Client: What is the target?

Consultant: It is a response regulator from Aliikangiella, possibly just one domain of the protein. The binder is a nanobody, and its site spans helix, strand and loop residues toward the target's C-terminal end.

Client: These are the sequences, each numbered sequentially rather than by an antibody scheme.

Target: MHLLVADDNEINLRVACAYLKALGIPAESIHTASNGREATELCDQQDFDLIFMDIQMPEVDGIEATRQILKNKEIKPAIVALTANTSEEAEREYRKAGMQMVLHKPVNKSAFMSALKLAQTT

Starting nanobody: DVQLQESGGGLVQAGGSLRLSCAASGSTLSDYAVGWWRQAPGKEREFVARILLGGSIKLADSVKGRFTISIDSAENTLALQMNRLKPEDTAVYYCFAINRNEYWGQGTQVTVSS

In silico complex, binder last:
């Protein structure tokens, strides 16, 4: 299992990685990206089972990154939105782009545990 | 919110087949990533199969070629067709649905005898 966390806030990346490690994910299975372009570039280099995608990132936002990844990958990752936006319109937009879940910031350990069920392999 | 109810479990001889069904109420299953987990006695729950939004299917390696997962949109049910059952498939099988939250059924017992 390979995971990607994309968020332009370094503290958010560190917190997400800490939760994933506490949930039993090996450090070498966790990859990070600090923006949407870096996320799409990493997806070009390897397959991920699950991506936690922050929506509001500079240059390439999480929705556009999601569309590019799902368009380009034959083996499609499960993509989970991370957002502070609680509106129903935004959630419909994220799901229409192909996101499987919408997690509202601040994201806690149980939310990461739930999302891991989408990519569980053992 | 969705409520899930499993059915179709029972006792079957090795090599036999069973079809599990998960009826959903309160919401439409097509709005969720859905699937099945199982728990054998003395073990933790383990993944069996799921369907993502968009229709992508994944099965655990231990059940590939033997199990098939599907949704019946008209009946709002999730099904697991289990063929060539082995004693190792003996477990309580749980239906799940995930969006913002996770929802689980109560489970249905499957027992495969030699």
């Amino acid at each position: 299992m390979h995971l990607l966390v994309a968020d332009d806030n370094e503290i958010n990346l560190r917190v997400a990685c800490a939760y994933l490690k506490a949930l039993g994910i090996p450090a070498e299975s966790i990859h990070t990206a600090s923006n949407g372009r870096e996320a799409t570039e990493l997806c070009d280099q390897q397959d991920f089972d699950l991506i936690f995608m922050d929506i509001q990132m500079p240059e390439v936002d999480g929705i556009e990154a999601t569309r590019q990844i799902l368009k380009n990958k034959e083996i499609k990752p499960a993509i989970v939105a991370l957002t502070a936006n609680t509106s129903e319109e935004a959630e419909r937009e994220y799901r229409k782009a192909g996101m499987q879940m919408v997690l509202h910031k601040p994201v806690n350990k149980s939310a990461f545990m739930s999302a891991l069920k989408l990519a569980q392999t053992t | 919110d969705v409520q899930l109810q499993e059915s179709g479990g029972g006792l079957v001889q090795a090599g036999g087949s069973l079809r599990l069904s998960c009826a959903a109420s309160g919401s439409t299953l097509s709005d969720y990533a859905v699937g099945w987990w199982r728990q054998a006695p003395g073990k933790e729950r383990e993944f069996v199969a799921r369907i993502l939004l968009g229709g992508s299917i994944k099965l655990a390696d231990s059940v590939k070629g033997r199990f098939t997962i599907s949704i019946d949109s008209a009946e709002n049910t999730l099904a697991l067709q289990m063929n060539r059952l082995k004693p190792e498939d003996t477990a309580v099988y749980y239906c799940f649905a995930i969006n913002r939250n996770e929802y689980w059924g109560q489970g249905t017992q499957v027992t495969v005898s030699s």

Where do they meet?

Consultant: All structures and binding effects here are computed, not measured. The nanobody's CDR2 lies against the target's Ala78, Arg95, Gln100 and Leu118, while CDR3 reaches Glu91, Met101, Ser114 and Lys117. Framework residues Trp37, Phe47 and Trp104 cover the target's Lys117 and Gln120. Each design is built on, and compared with, the best one so far, called the reference.

Client: Take L52A. The binder's Leu52, in CDR2, rests against the target's Ala78 and Gln100.

Consultant: That is predicted to be deleterious, and the nanobody has no reliable placement. Alanine keeps only a methyl group, so it probably cannot fill the space leucine occupies.

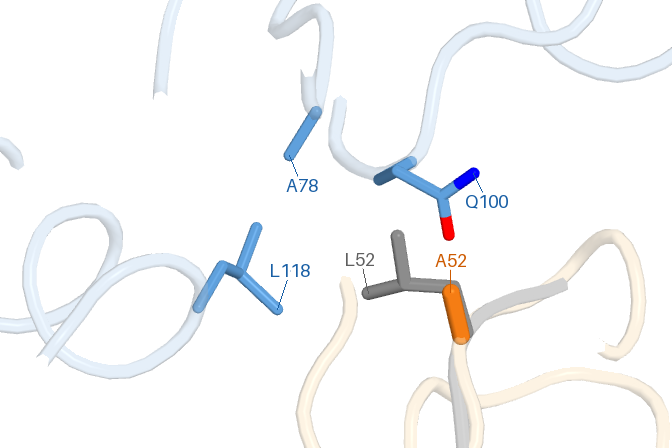
L52A is overlaid on the reference pose near target Ala78, Gln100 and Leu118, with the old side chain gray, the new one orange and target residues blue. These views use one predicted model apiece and draw its polar contacts as dashes; a bond that most other predictions lack is treated as absent in the text.

Client: What about I98E? Ile98, in the binder's CDR3, touches the target's Met101.

Consultant: The modelled interaction gets weaker, with no dependable pose. A carboxylate is costly to remove from water, and a methionine side chain would offer little compensation.

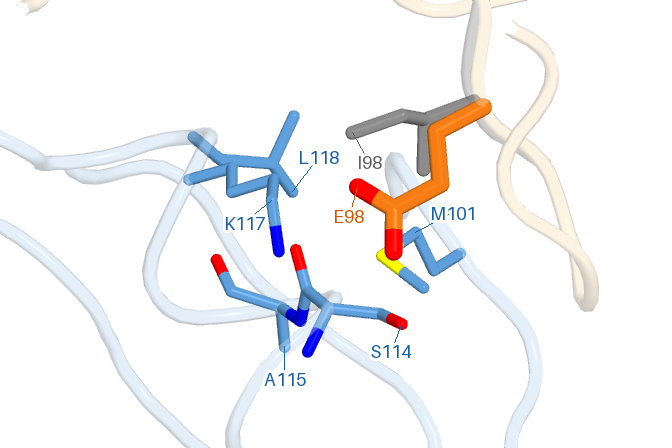
I98E is overlaid on the reference pose beside target Met101, Ser114, Ala115, Lys117 and Leu118.

Client: And L53Y? The binder's Leu53, in CDR2, lies against target Arg95 and Gln100, with a backbone hydrogen bond to the latter.

Consultant: It is predicted to be neutral, so the reference stays. Tyrosine keeps the Arg95 contact and the backbone bond but gives up packing against Gln100. Elsewhere, binder Leu52 gains target Leu118, while binder Trp37 loses target Gln120. An aromatic ring seems about as good a partner for the arginine as leucine is.

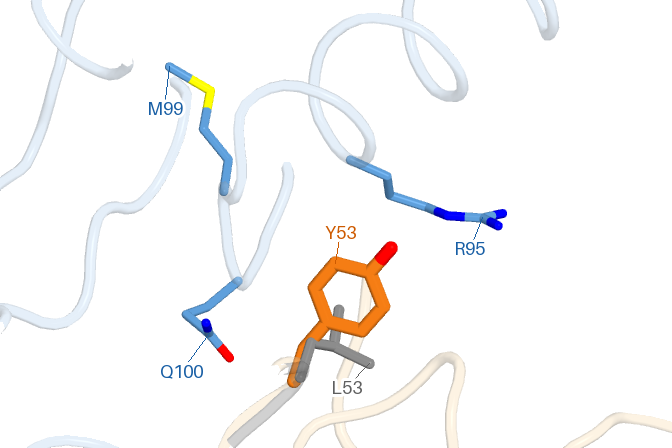
L53Y is shown with target Arg95, Met99 and Gln100.

Client: How does I98A fare, trimming the side chain that meets the target's Met101?

Consultant: The prediction is deleterious, and the binding geometry becomes uncertain. No charge is introduced here, which suggests that isoleucine's nonpolar bulk matters in itself.

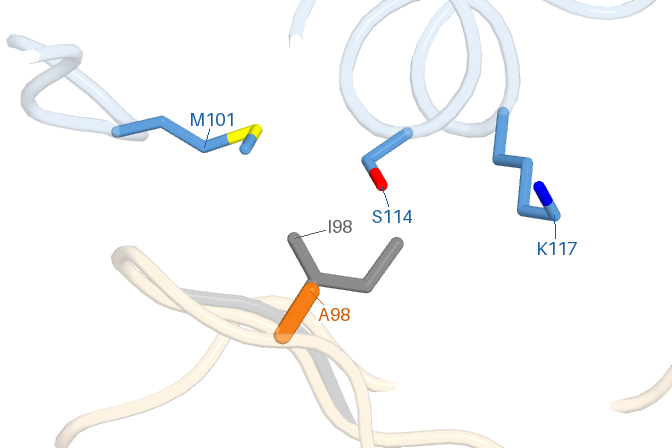
I98A is overlaid on the reference pose near target Met101, Ser114 and Lys117.

Client: The binder's Arg50, in CDR2, hydrogen-bonds to the backbone of target Leu118. What does R50K do?

Consultant: It weakens the modelled interaction and leaves the pose in doubt. Lysine preserves the charge, but is shorter and lacks the flat guanidinium group with its several hydrogen-bond donors. Reach and bonding geometry are probably what count here.

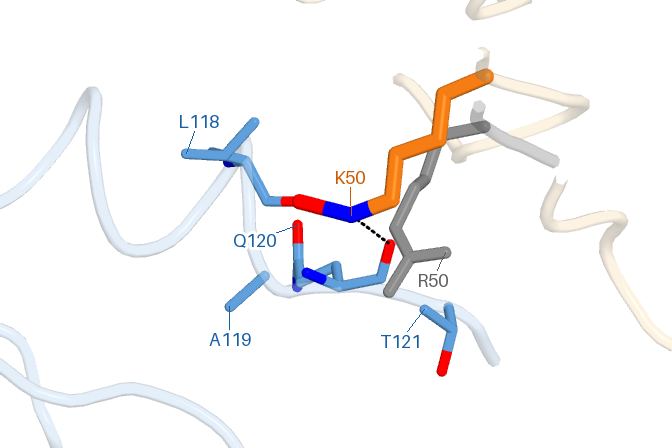
R50K is shown beside target Leu118, Ala119, Gln120 and Thr121.

Client: What of L53D, at the leucine lying against the target's Arg95 and Gln100?

Consultant: This substitution is predicted to be deleterious, and no convincing complex emerges. Aspartate might in principle pair with the arginine, but it is short and polar, and likely forfeits the broad surface that leucine and tyrosine both supply.

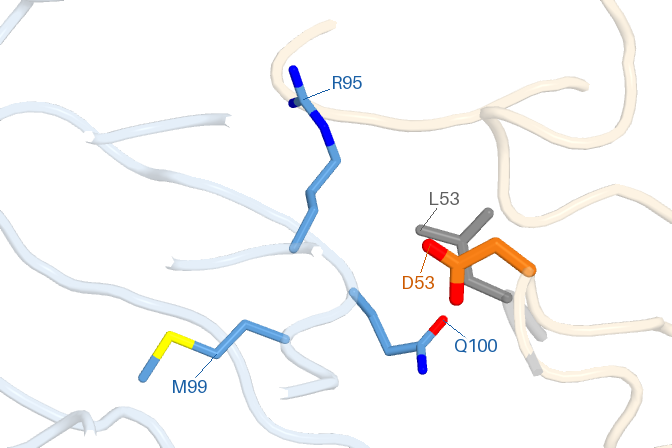
L53D is overlaid on the reference pose with target Arg95, Met99 and Gln100.

Client: L52H puts a ring where the binder's leucine meets target Ala78 and Gln100. What happens?

Consultant: The modelled interaction weakens, without a trustworthy pose. Histidine has bulk, but it is flat and polar. Together with the alanine result, this suggests the spot favors leucine's shape and greasiness.

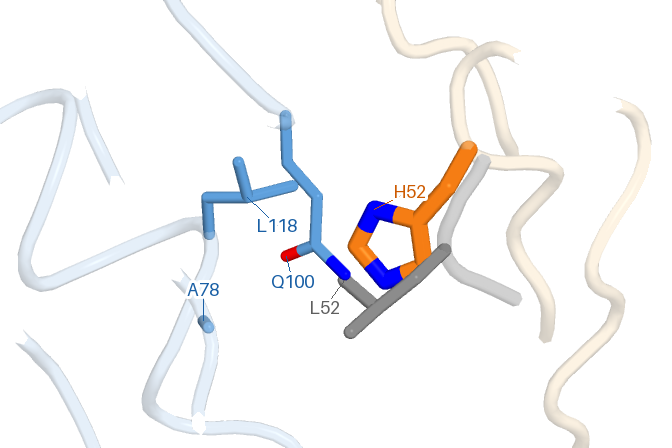
L52H is shown near target Ala78, Gln100 and Leu118.

Client: And T28S? Thr28, in the binder's CDR1, has no consistent contact with the target.

Consultant: It is predicted to be deleterious, and the nanobody's placement is no longer clear. The contacts do not explain this result.

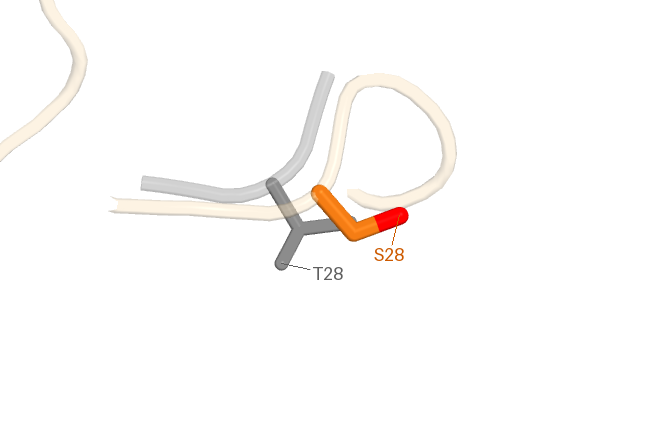
T28S is shown with no target residue close enough to be drawn.

Client: Consider A33L with R50Y. The binder's Ala33, in CDR1, only grazes target Gln100 and Leu118, while Arg50 bonds to the Leu118 backbone.

Consultant: Together they give a weaker modelled interaction and no settled pose. Leucine may crowd the interface, and tyrosine cannot reproduce arginine's set of donors. The second idea fits the lysine result, but neither substitution is isolated here.

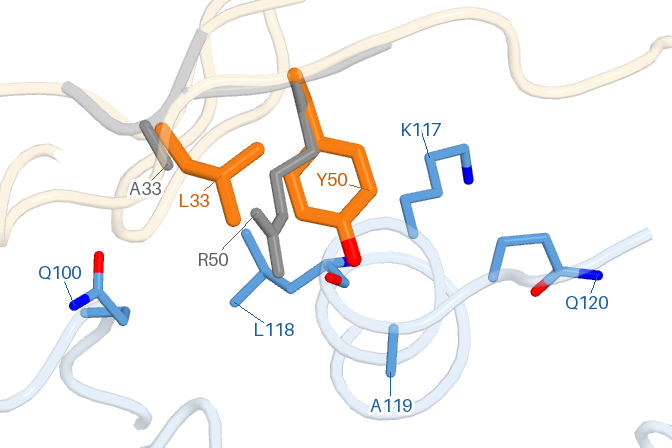
R50Y and A33L are overlaid on the reference pose near target Gln100, Lys117, Leu118, Ala119 and Gln120.

Client: What about K58F with R100Y? The binder's Lys58, in CDR2, forms a salt bridge with target Asp49, and its Arg100, in CDR3, forms one with target Glu91.

Consultant: The pair is predicted to be deleterious, with the docking uncertain. Both salt bridges are given up and two large rings arrive at once, so lost charge and awkward bulk cannot be told apart, nor can the two positions.

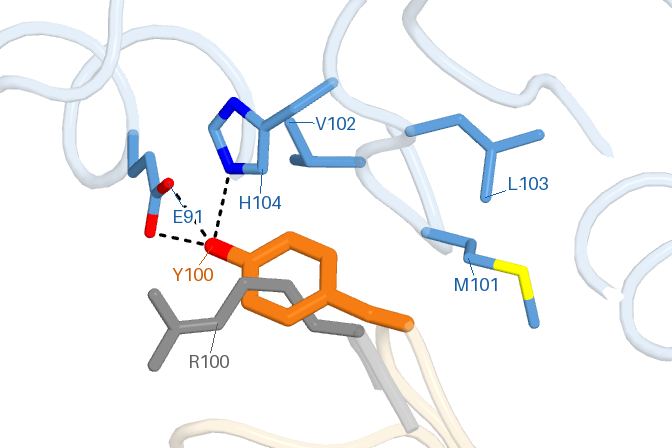
R100Y is shown with target Glu91, Met101, Val102, Leu103 and His104.

Client: And L52Q with L53S? Between them, those binder leucines cover the target's Ala78, Arg95 and Gln100.

Consultant: The modelled interaction gets weaker, and no pose stands out. Making both residues polar plausibly removes much of the nonpolar surface CDR2 presents, though this design cannot apportion the loss.

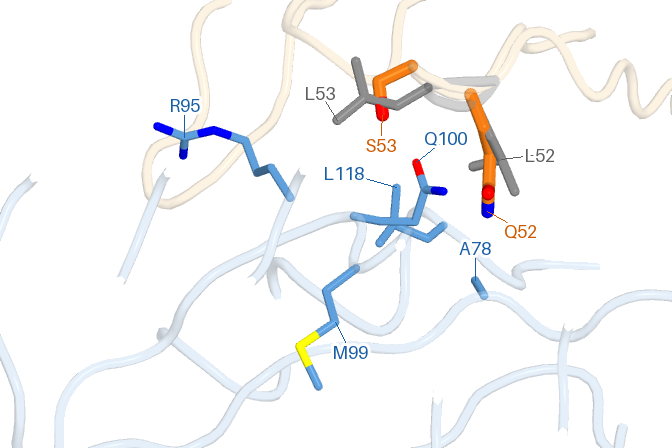
L52Q and L53S are overlaid on the reference pose near target Ala78, Arg95, Met99, Gln100 and Leu118.

Client: What does L53S do alone, at the contact with target Arg95 and Gln100?

Consultant: It is predicted to be deleterious by itself, again without a secure placement. Serine could still make the backbone bond, so the likely problem is lost side-chain packing, as with aspartate. The paired design therefore says little about glutamine at binder position 52.

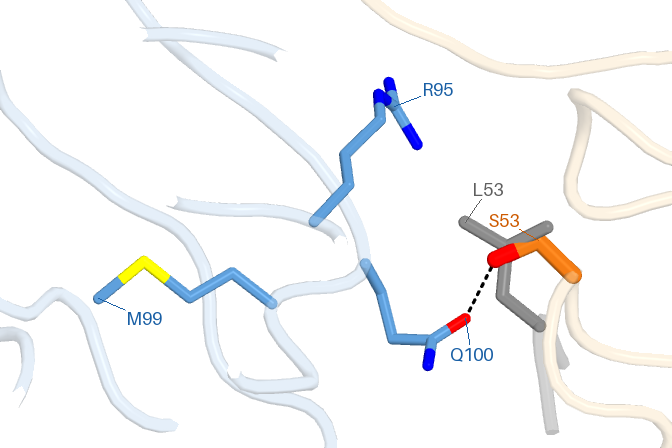
L53S is shown with target Arg95, Met99 and Gln100.

Client: How about I98V, where the binder's isoleucine meets target Met101?

Consultant: The modelled interaction is weaker, and the pose unreliable. Valine is still branched and nonpolar, just one carbon smaller, which suggests a close fit that needs isoleucine's full length.

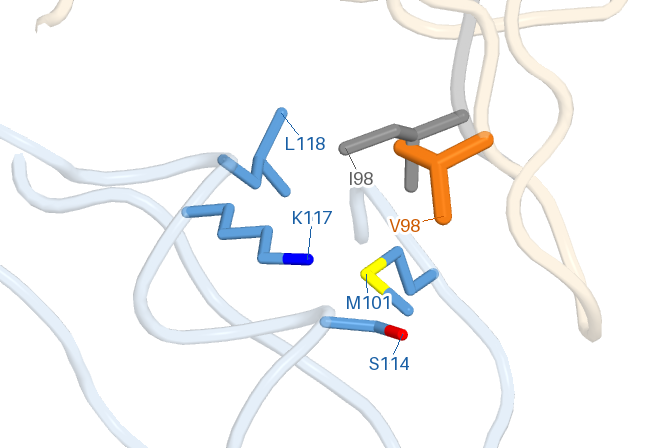
I98V is shown near target Met101, Ser114, Lys117 and Leu118.

Client: Take D31T with N99R. The binder's Asp31, in CDR1, makes no lasting contact, and its Asn99, in CDR3, just brushes target Met101.

Consultant: This pair is predicted to be beneficial and becomes the reference. Binder Arg99 forms a salt bridge with target Glu91 and a backbone-to-backbone hydrogen bond with Val102, and lies against Arg95 despite their like charges. Binder Thr31 lightly touches that same Arg95, while Trp37 loses target Gln120. The long arginine's reach to Glu91 is a plausible source of the gain, but the credit belongs to the pair.

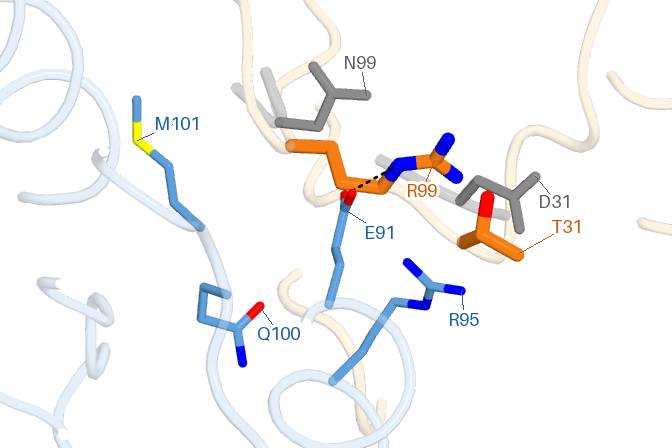
N99R and D31T are shown with target Glu91, Arg95, Gln100 and Met101.

Client: On that reference, what does L52P do to the leucine that sits by target Ala78 and Gln100?

Consultant: It is predicted to be strongly deleterious, with no credible pose. Like alanine and histidine, proline lacks leucine's shape. It also removes a backbone NH and restricts the chain, which may distort CDR2.

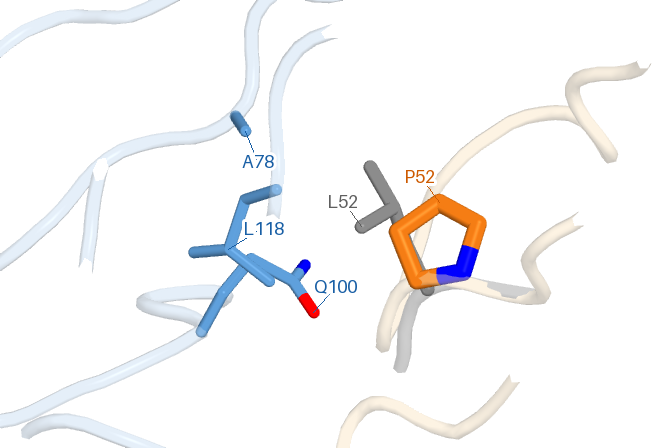
L52P is overlaid on the reference pose near target Ala78, Gln100 and Leu118.

Client: And R100T? In the current reference, the binder's Arg100 leans on target His104 and hydrogen-bonds to it.

Consultant: The modelled interaction gets stronger, and the substitution is carried forward. Thr100 hydrogen-bonds to target Glu91 instead. Binder Trp37 regains target Gln120 and Phe47 picks up Thr121, while Lys58 loses its packing against Gln120. With binder Arg99 already pairing with Glu91, a small neutral donor may suit this spot better than a second long cation.

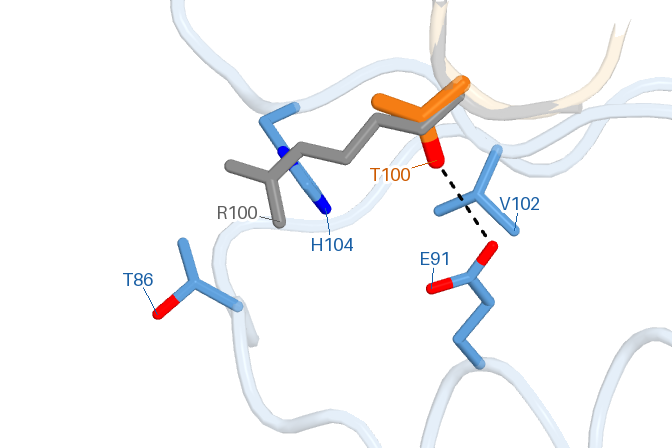
R100T is shown with target Thr86, Glu91, Val102 and His104.

Client: What about F96W? The binder's Phe96, at the base of CDR3, lies against target Lys117.

Consultant: The prediction is beneficial, making this the new reference. Tryptophan keeps the Lys117 contact, and its larger, electron-rich ring probably suits lysine's hydrocarbon stem and charged tip better. Elsewhere, binder Thr31 settles against target Arg95 and binder Arg99 shows its backbone bond to Val102 again, while Phe47 loses target Thr121.

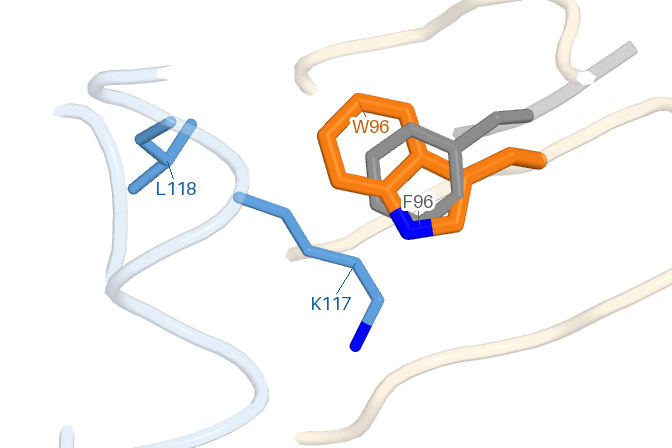
F96W is shown beside target Lys117 and Leu118.

Client: The binder's Ile98 now touches target Met101, Ser114 and Leu118. How does I98D fare?

Consultant: The modelled interaction gets much weaker, and the complex has no well-defined arrangement. Aspartate is both smaller and charged in a largely nonpolar setting, so it likely combines the drawbacks of alanine, valine and glutamate.

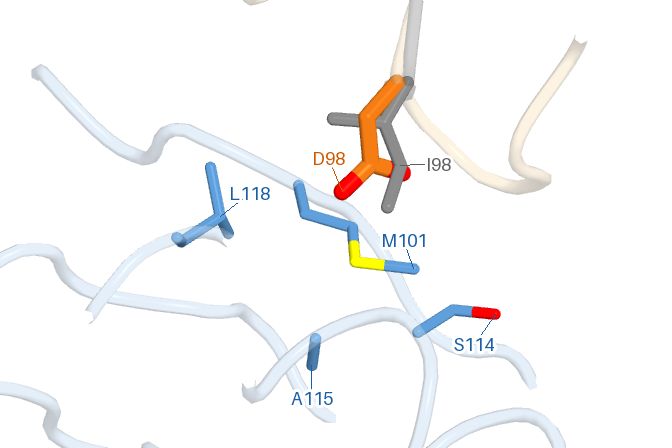
I98D is overlaid on the reference pose near target Met101, Ser114, Ala115 and Leu118.

Client: And K58S? In this reference, the binder's Lys58 only skims target Gln120 and Thr121.

Consultant: It is predicted to be strongly beneficial and is kept. Ser58 makes no persistent contact itself, but binder Arg50 gains hydrogen bonds to the backbone of target Lys117 and Leu118, and binder Phe47 regains target Thr121. Removing a long, little-used side chain may let the target's C-terminal end settle closer. The earlier phenylalanine would not have freed that room, though its own effect is unknown.

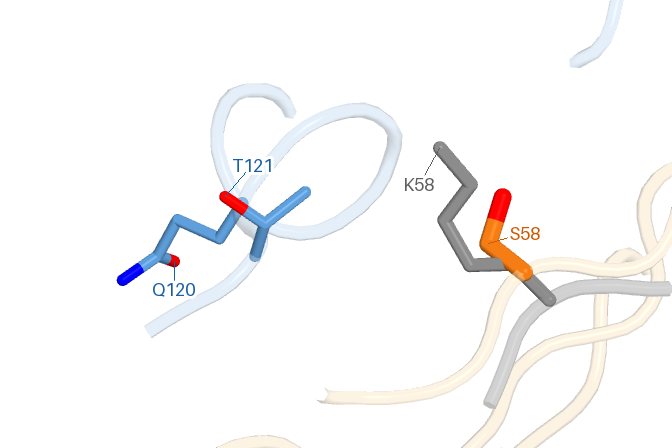
K58S is shown with target Gln120 and Thr121.

Client: Which design is best overall?

Consultant: The one carrying D31T, K58S, F96W, N99R and R100T. Its modelled interaction is much stronger than the starting nanobody's, and its interface is predicted with confidence.

Final nanobody: DVQLQESGGGLVQAGGSLRLSCAASGSTLSTYAVGWWRQAPGKEREFVARILLGGSISLADSVKGRFTISIDSAENTLALQMNRLKPEDTAVYYCWAIRTNEYWGQGTQVTVSS

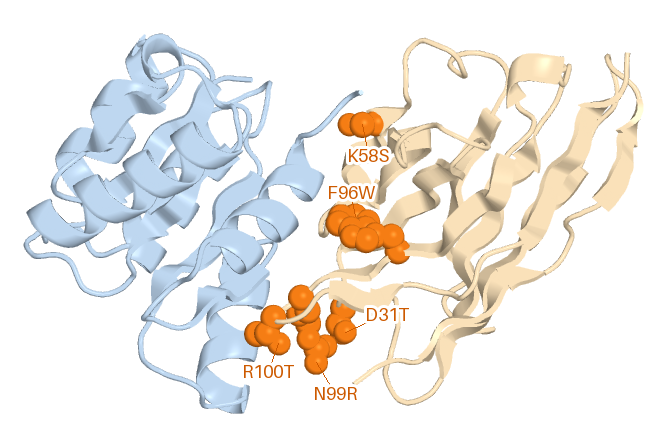
The whole final complex is shown with the target pale blue, the binder pale orange and the side chains that differ from the start as orange spheres.

Client: So what does this target want from a binder?

Consultant: The predictions favor well-fitted nonpolar side chains at the center. That means isoleucine at binder position 98, against target Met101, Ser114 and Leu118, and leucine at 52, against target Gln100. Binder position 53 takes leucine or tyrosine to cover target Arg95.

At the target's C-terminal end, they favor binder Arg50, which in the final design hydrogen-bonds to the backbone of Lys117, Leu118 and Gln120, with a small serine at binder position 58. The target's Lys117 is surrounded by binder Trp37, Trp96 and Trp104 and forms a salt bridge with binder Glu102, while Phe47 covers target Gln120 and Thr121. Of these aromatic and acidic positions, only 96 is varied, and there tryptophan is preferred to phenylalanine.

Around the target's Glu91 and Arg95, the favored combination is binder Arg99 and Thr31, introduced together, with threonine at binder position 100.

On the binder, the predictions argue against shrinking Ile98 or making it acidic, putting alanine, histidine or proline at 52, or placing short polar residues at 53. Even the conservative R50K and T28S are disfavored, the latter for reasons the contacts do not reveal.